# Reshaping an antibody against tubulin-specific chaperone A

Our target was tubulin-specific chaperone A: MTDKLKDLKVKTGVAKRTWKEYLSYKKEYDNEKRRVEKMTNEGRDEYDLKKAQEVLKETESMISHTKSSFIKAWKDFQDVYNAATNDDTLKQSKEYEEAQKVRDDLDKAQQEDRAVQA

We started from this antibody Fv: VH: EVQLVESGGGLVQPGGSLRLSCAASGFTFRHYIMNWVRQAPGKGLEWVGQIERKIDDHTTHYAESVKGRFTISRDDSKNSLYLQMNSLKTEDTAVYYCARSIGAYYGLDYWGQGTTVTVSS VL: DIVMTQTPLSLSVTPGQPASISCKSSQSLQLFYSTIVLNWVLQKPGQSPQRLIYEASNRSSGVPDRFSGSGSGTDFTLKISRVEAEDVGVYYCMQNLSGITFGQGTKLEIK

In silico complex, binder last:
């Protein structure tokens, strides 16, 4: 596998994984927030509530970190992918086919995410 | 204080089975990807496999040397990680460590003390 | 998949002298331009492994500043500016870009 093929494969995988991590923490945050709200409404023990709030803060910080990682991964992926569109040998590879699918999937996913946040 | 404590090691014959446990405390266990790493006597470290968080469906990944023979599982309600080892071979003799990672590209930031597995006739 | 190769495999050092350990990967460990998924792990005699360095050059909490990591791409170095008796053990480089693989280890001994 050439260095260009290896780089394309890695950047594709990193963009895909960092997006998944970001979404995973967003989902976990929503679950934990609902749990904290339920515990508050039930008048649960102060120590237990404090621990649940600490867990929620940890998740919130990971949303920030994983979003930052995705932004970097997406940029690097786009650069490598766009360069590959000008290389007939790379365009014949299964790595390019996967990258194209990931590019399309993540473009769509980002648009949907921005629409929800707006 | 973070703690990871492995148990369940022992002596077993080739072809046998053994189940290792790792008890976690002092951190939010369900937020961590959990790993098994082993070390054969006088040898280096070898990654065995990992299990993802519940939010990632507890997907597992294995080193080629153990695929089909070893199964990693976890119980987040008990803060516990498990390694089921079947069809054991003499080359599986090692100290087995559990180790945690906060995410896919984050390193193994805390390791347990290890438990010894000996596979011998 | 990603092979990690350490040199030397054994190192004997007089206390107070520097030590240097090399690690080469079979492919680039760049996650991003500024982010490298290369870790250094120390296993002291009779102890479990502990992380020393993450992202090629960042010391983990509690690691003395005489330890430093450097490198990029496929070539990495761990340096100890002045070796102390407590630094004895086996040093491993580790990648986590694609799965997890370790180097063979470098045993550091005191002369």
């Amino acid at each position: 596998m050439t260095d260009k093929l290896k780089d394309l494969k890695v950047k594709t995988g990193v963009a895909k994984r960092t997006w998944k991590e970001y979404l995973s923490y967003k989902k976990e945050y929503d679950n934990e927030k609902r749990r904290v709200e339920k515990m508050t409404n039930e008048g649960r023990d102060e120590y237990d509530l404090k621990k649940a709030q600490e867990v929620l803060k940890e998740t919130e910080s990971m949303i920030s970190h994983t979003k930052s990682s995705f932004i970097k991964a997406w940029k690097d992926f786009q650069d490598v992918y766009n360069a590959a569109t000008n290389d007939d040998t790379l365009k014949q590879s299964k790595e390019y086919e996967e990258a194209q699918k990931v590019r399309d999937d993540l473009d769509k996913a980002q648009q949907e995410d921005r629409a929800v946040q707006a | 204080e973070v703690q990871l404590v492995e148990s369940g090691g022992g002596l077993v014959q080739p072809g046998g089975s053994l189940r290792l446990s790792c008890a976690a405390s002092g951190f939010t266990f369900r937020h961590y990807i959990m790993n098994w790493v082993r070390q054969a006597p006088g040898k280096g470290l070898e990654w065995v496999g990992q299990i993802e968080r519940k939010i990632d469906d507890h997907t597992t990944h294995y080193a080629e040397s153990v695929k089909g023979r070893f199964t990693i599982s976890r119980d987040d309600s008990k803060n516990s990680l498990y390694l089921q080892m079947n069809s054991l071979k003499t080359e599986d003799t090692a100290v087995y460590y559990c180790a945690r990672s906060i995410g896919a590209y984050y390193g193994l930031d805390y390791w347990g003390q290890g438990t010894t597995v000996t596979v011998s006739s | 998949d990603i092979v990690m190769t350490q040199t030397p495999l054994s190192l004997s050092v007089t206390p107070g002298q520097p030590a240097s350990i090399s690690c080469k990967s079979s492919q680039s460990l760049q996650l991003f331009y500024s982010t490298i998924v290369l870790n250094w792990v120390l296993q002291k005699p009779g102890q479990s492994p502990q992380r020393l360095i993450y992202e090629a050059s960042n010391r983990s909490s509690g690691v003395p500043d005489r330890f430093s990591g450097s490198g990029s791409g496929t070539d990495f170095t761990l340096k100890i500016s002045r070796v102390e008796a407590e630094d004895v053990g086996v040093y491993y480089c580790m990648q986590n870009l694609s799965g997890i693989t370790f180097g063979q280890g470098t045993k550091l001994e005191i002369k």

Every structure and binding effect described here was computed, and none was measured in an experiment.

## Step 1: H:T28V, H:I55L and H:D56W

We began in the heavy chain (H: and L: mark antibody residues, target residues have no prefix, and numbering is sequential along each chain). H:T28 lay against V55 and hydrogen-bonded to E58, H:I55 touched S24, and H:D56 rested on K20, near the like-charged E21.

Together, the mutations gave a better predicted binder, which became the baseline. H:V28 contacted V55 and E58, with a backbone hydrogen bond to the latter. H:L55 reached K20, E21, S24 and Y25, while H:W56 covered R17, K20 and E21 and hydrogen-bonded to E21. Broader packing and less charge repulsion probably helped, though no single mutation could take the credit.

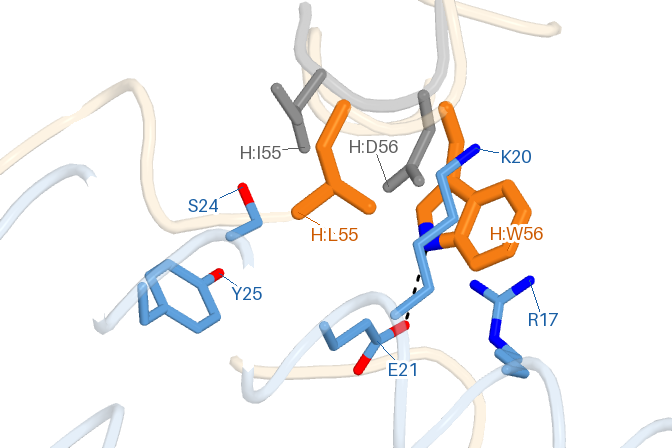
H:I55L and H:D56W near R17, K20, E21, S24 and Y25, with the old binder laid onto the new pose, old side chains gray, new ones orange and target residues blue. Each close-up shows one of several predicted models, with close polar atoms joined by dashes; the discussion ignores those that don't recur across predictions.

## Step 2: H:H31V and H:Y106T

H:H31 sat among Y25, E58, T59 and M62, hydrogen-bonding to E28, E58 and T59. H:Y106 hydrogen-bonded to H65 and S69.

This pair ranked far worse, and the antibody could not be placed reliably. Trading both rings for short, branched side chains probably sacrificed too much contact.

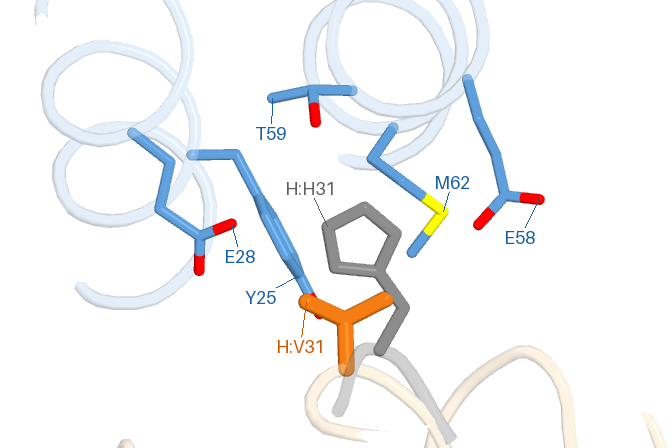
H:H31V laid onto the earlier pose, beside Y25, E28, E58, T59 and M62.

## Step 3: H:V28A and H:Y105E

Next came H:V28, which leaned on V55 and E58, and H:Y105, which only grazed V14.

The predicted effect was strongly negative. H:A28 scarcely reached its neighbors, and H:H31 lost hold of E58. H:E105 gained a hydrogen bond to S69, but H:Y106 lost its own. Thinner packing, the added charge or both may have been responsible.

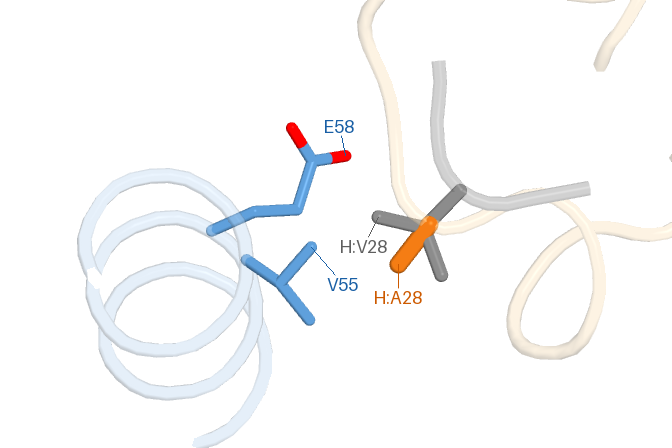
H:V28A beside V55 and E58.

## Step 4: H:R53W and H:Y106L

H:R53 formed a salt bridge with E21 and a hydrogen bond to Y25, although it lay near the positive R17. H:Y106 still engaged H65 and S69.

The variant was a poorer predicted binder. H:W53 hydrogen-bonded to E21 and H:L106 touched H65, but the salt bridge and the old side chains' other hydrogen bonds were gone. Those polar contacts seemed to outweigh any relief from repulsion.

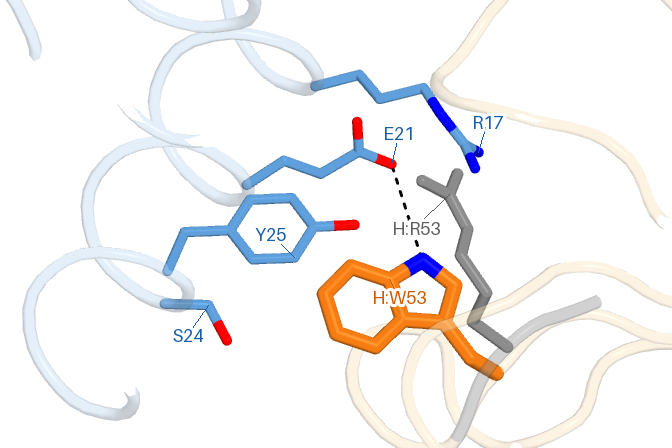
H:R53W among R17, E21, S24 and Y25.

## Step 5: H:H31N and L:L31Y

Here we returned to the histidine between Y25, T59 and M62, along with L:L31, which brushed K11, V14 and D76.

These mutations were expected to hurt badly, and no dependable complex emerged. Asparagine offered hydrogen bonding without a ring's packing surface, but the bulkier tyrosine could also have been at fault.

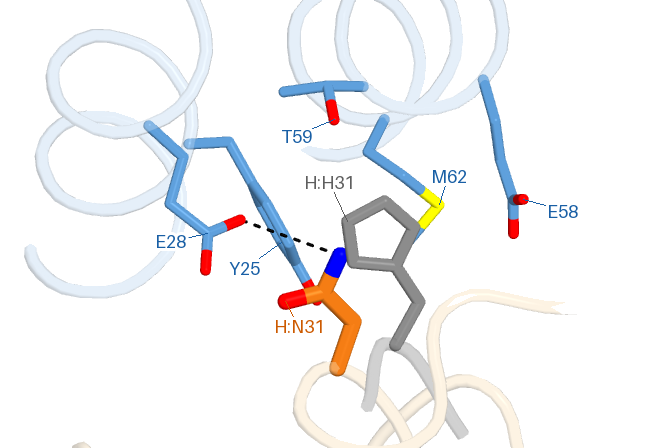
H:H31N with Y25, E28, E58, T59 and M62.

## Step 6: H:V28W, H:Y106R and L:Y33F

In the baseline, H:V28 met V55 and E58, H:Y106 met H65 and S69, and L:Y33 made glancing contact with D76.

The combination was predicted to be highly deleterious. Its binding geometry was uncertain, so we had no contacts with which to explain the loss.

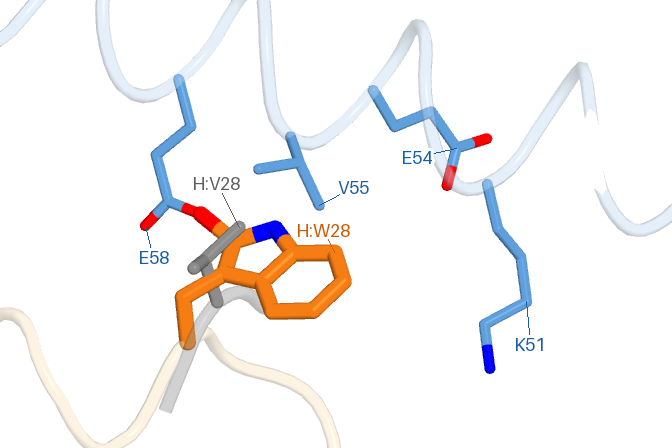
H:V28W near K51, E54, V55 and E58.

## Step 7: H:H31I and H:Y105W

What about isoleucine for the histidine that bonded to E28, E58 and T59, with tryptophan for the tyrosine that skimmed V14?

The result ranked far worse. H:W105 did settle against V14 and R17, but H:I31 contacted only Y25 and E28, giving up E58, T59 and M62. H:R30 also lost its salt bridge to E32. The losses around heavy position 31 plausibly exceeded the gains elsewhere.

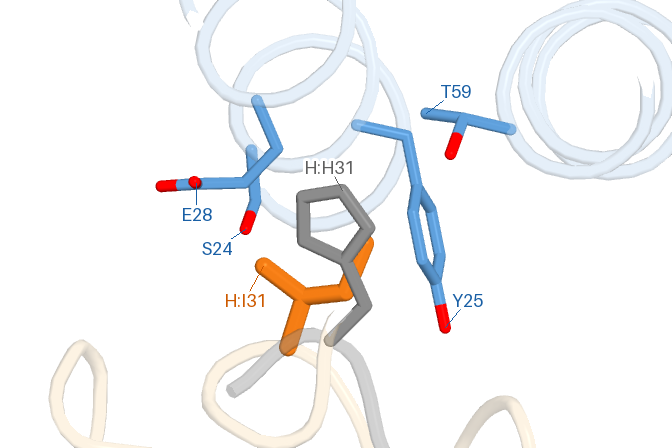
H:H31I near S24, Y25, E28 and T59, with the old binder laid onto the new pose.

## Step 8: H:W56D, H:Y106D and L:F32L

Before this step, H:W56 covered R17, K20 and E21, H:Y106 bonded to H65 and S69, and L:F32 lay against V14, K72 and A73.

The mutations were predicted to be roughly neutral, so the baseline stayed. In a shifted pose, H:D56 formed salt bridges with R17 and K20, while H:D106 held H65 but approached the negative E21. L:L32 touched D79 and made a backbone hydrogen bond to D76. New attractions may have offset the repulsion and lost packing.

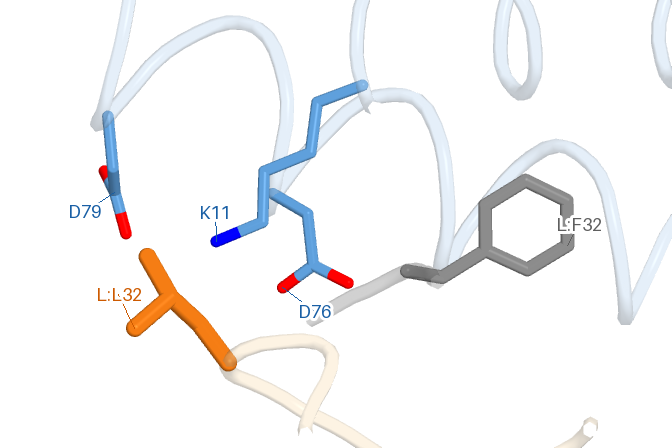
L:F32L near K11, D76 and D79, with the old binder laid onto the new pose.

## Step 9: H:V28L, H:R30K and H:E52I

Now we came to more charged residues. H:R30 formed salt bridges with E28 and E32, and H:E52 with R17, while H:V28 rested on V55 and E58.

This was a far poorer predicted binder, without a trustworthy pose. Removing the acidic partner of R17 was one plausible cause, but we could not separate it from the other mutations.

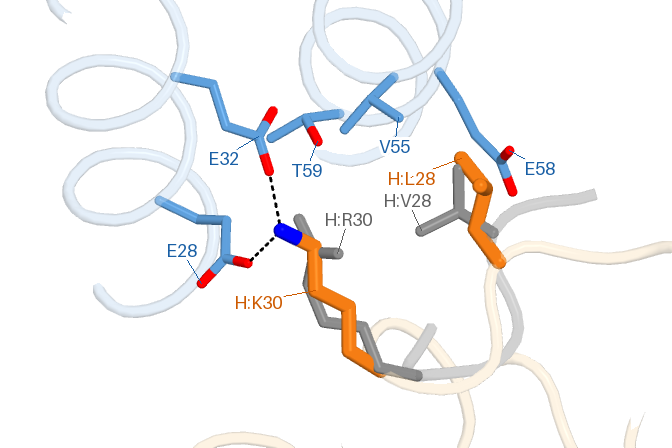
H:R30K and H:V28L with E28, E32, V55, E58 and T59.

## Step 10: H:V28W and L:Y33L

Tryptophan again replaced the valine beside V55 and E58, this time with leucine for the tyrosine at the edge of D76.

The predicted effect was strongly negative, and the antibody's placement was unresolved. A large indole may not have fitted where valine did, though this step alone could not establish that.

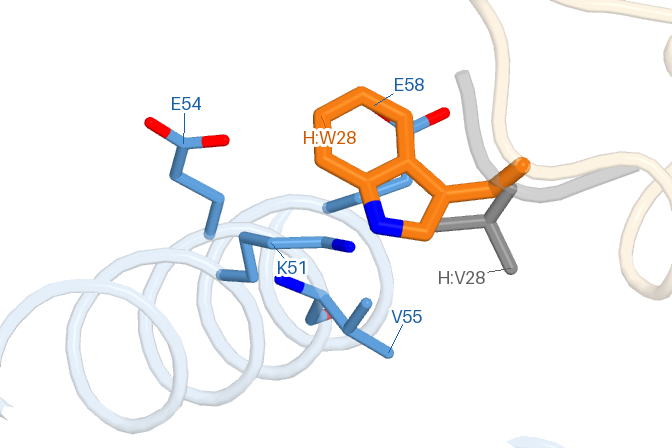
H:V28W alongside K51, E54, V55 and E58.

## Step 11: H:F27W and L:Y33L

Both original residues were peripheral, with H:F27 just reaching E58 and L:Y33 just reaching D76.

The variant ranked about the same and was not carried forward. H:W27 remained marginal, and L:L33 made no lasting contact. Because L:Y33L was tolerated here, H:V28W became the likelier culprit in step 10, and perhaps in step 6.

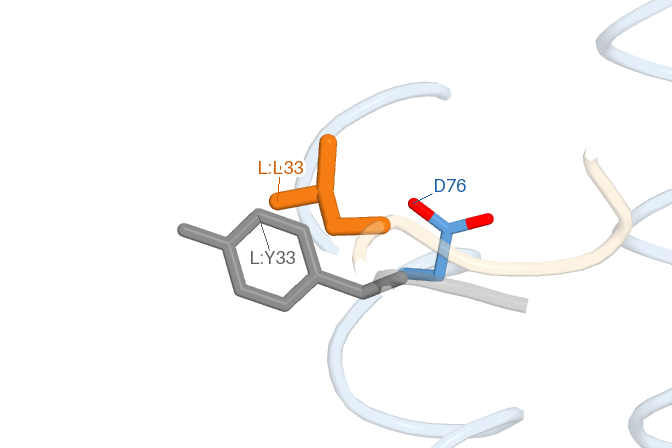
L:Y33L beside D76.

## Step 12: H:V28S, H:H31Y and H:Y105Q

This step altered the valine on V55 and E58, the histidine spanning Y25, E58, T59 and M62, and the tyrosine lightly touching V14.

The set was expected to hurt severely. With no reliable structure, we could not tell whether tyrosine was unsuitable at heavy position 31 or its companions had done the damage.

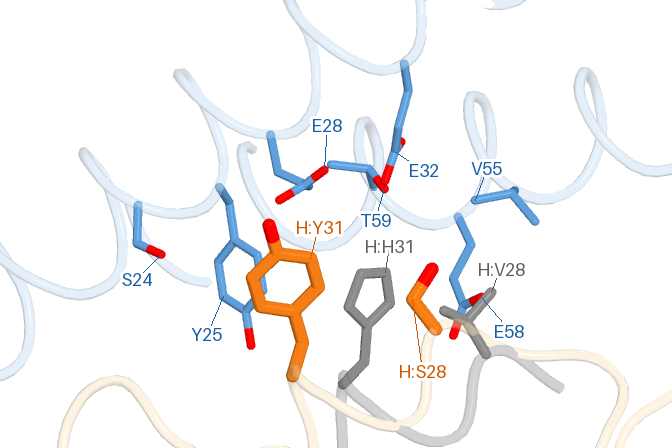
H:H31Y and H:V28S near Y25, E28, V55, E58 and T59.

## Step 13: H:A104L and L:F32S

We were still on the baseline from step 1, where H:A104 hardly reached R17 and L:F32 contacted V14, K72 and A73.

The pair was predicted to be beneficial and became the new baseline. H:L104 lay against R17, probably because its longer side chain could meet the arginine's hydrocarbon stem. L:S32 touched and hydrogen-bonded to D76, while H:H31 lost its bond to E58. Either mutation could have supplied the gain.

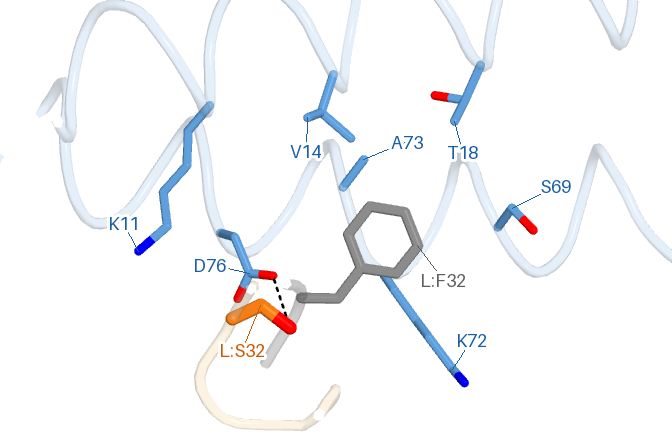
L:F32S among K11, V14, K72, A73 and D76.

## Step 14: H:H31F and L:S32L

H:H31 now contacted Y25, E58, T59 and M62 and hydrogen-bonded to E28 and T59. L:S32 held D76.

This variant ranked better, and both mutations were kept. H:F31 nestled among Y25, E28, E58, T59 and M62, with a backbone hydrogen bond to Y25. L:L32 spread across K11, K72, A73 and D76. Nearby, H:Y32 gained a hydrogen bond to E58, although H:R30 lost E32. Fuller packing apparently compensated for the lost polar contacts.

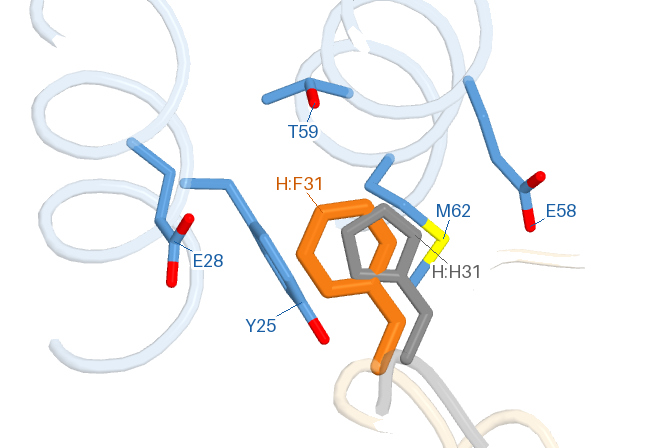
H:H31F among Y25, E28, E58, T59 and M62.

## What the predictions favored

The best design came from step 14 and ranked far better than the start. It carried H:T28V, H:H31F, H:I55L, H:D56W, H:A104L and L:F32L.

Its sequence was: VH: EVQLVESGGGLVQPGGSLRLSCAASGFVFRFYIMNWVRQAPGKGLEWVGQIERKLWDHTTHYAESVKGRFTISRDDSKNSLYLQMNSLKTEDTAVYYCARSIGLYYGLDYWGQGTTVTVSS VL: DIVMTQTPLSLSVTPGQPASISCKSSQSLQLLYSTIVLNWVLQKPGQSPQRLIYEASNRSSGVPDRFSGSGSGTDFTLKISRVEAEDVGVYYCMQNLSGITFGQGTKLEIK

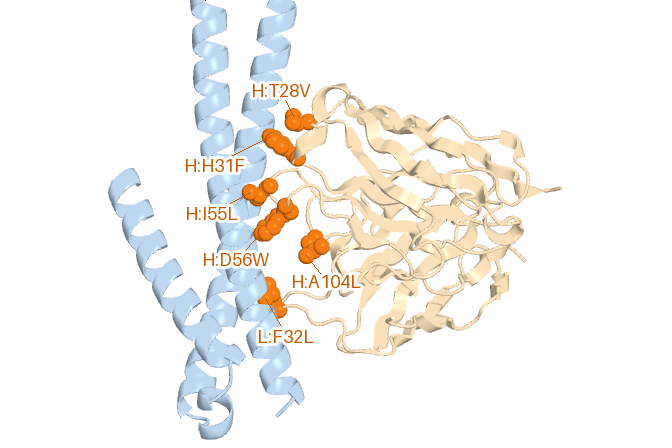
The final complex, with the target pale blue, the antibody pale orange and side chains that differ from the start as orange spheres.

So what did this helical surface want? The predictions favored nonpolar side chains of suitable size, even against charged residues. That meant compact H:V28 on V55 and E58, aromatic H:F31 between Y25 and M62, and H:L55, H:W56 and H:L104 along the stretch from R17 to S24. In the light chain, L:L32 spanned K11 and the patch from K72 to D76. The favored designs also retained polar anchors: H:R30 with E28, H:E52 with R17, H:R53 with E21 and Y25, and H:Y106 with S69.

Because mutations always came in groups, the warnings were tentative. The predictions argued against very small or very bulky residues at heavy position 28, against giving up the ring at heavy position 31, where even tyrosine appeared only in a poorly ranked variant, and against trading the salt bridges of H:E52 or H:R53 for hydrophobic bulk.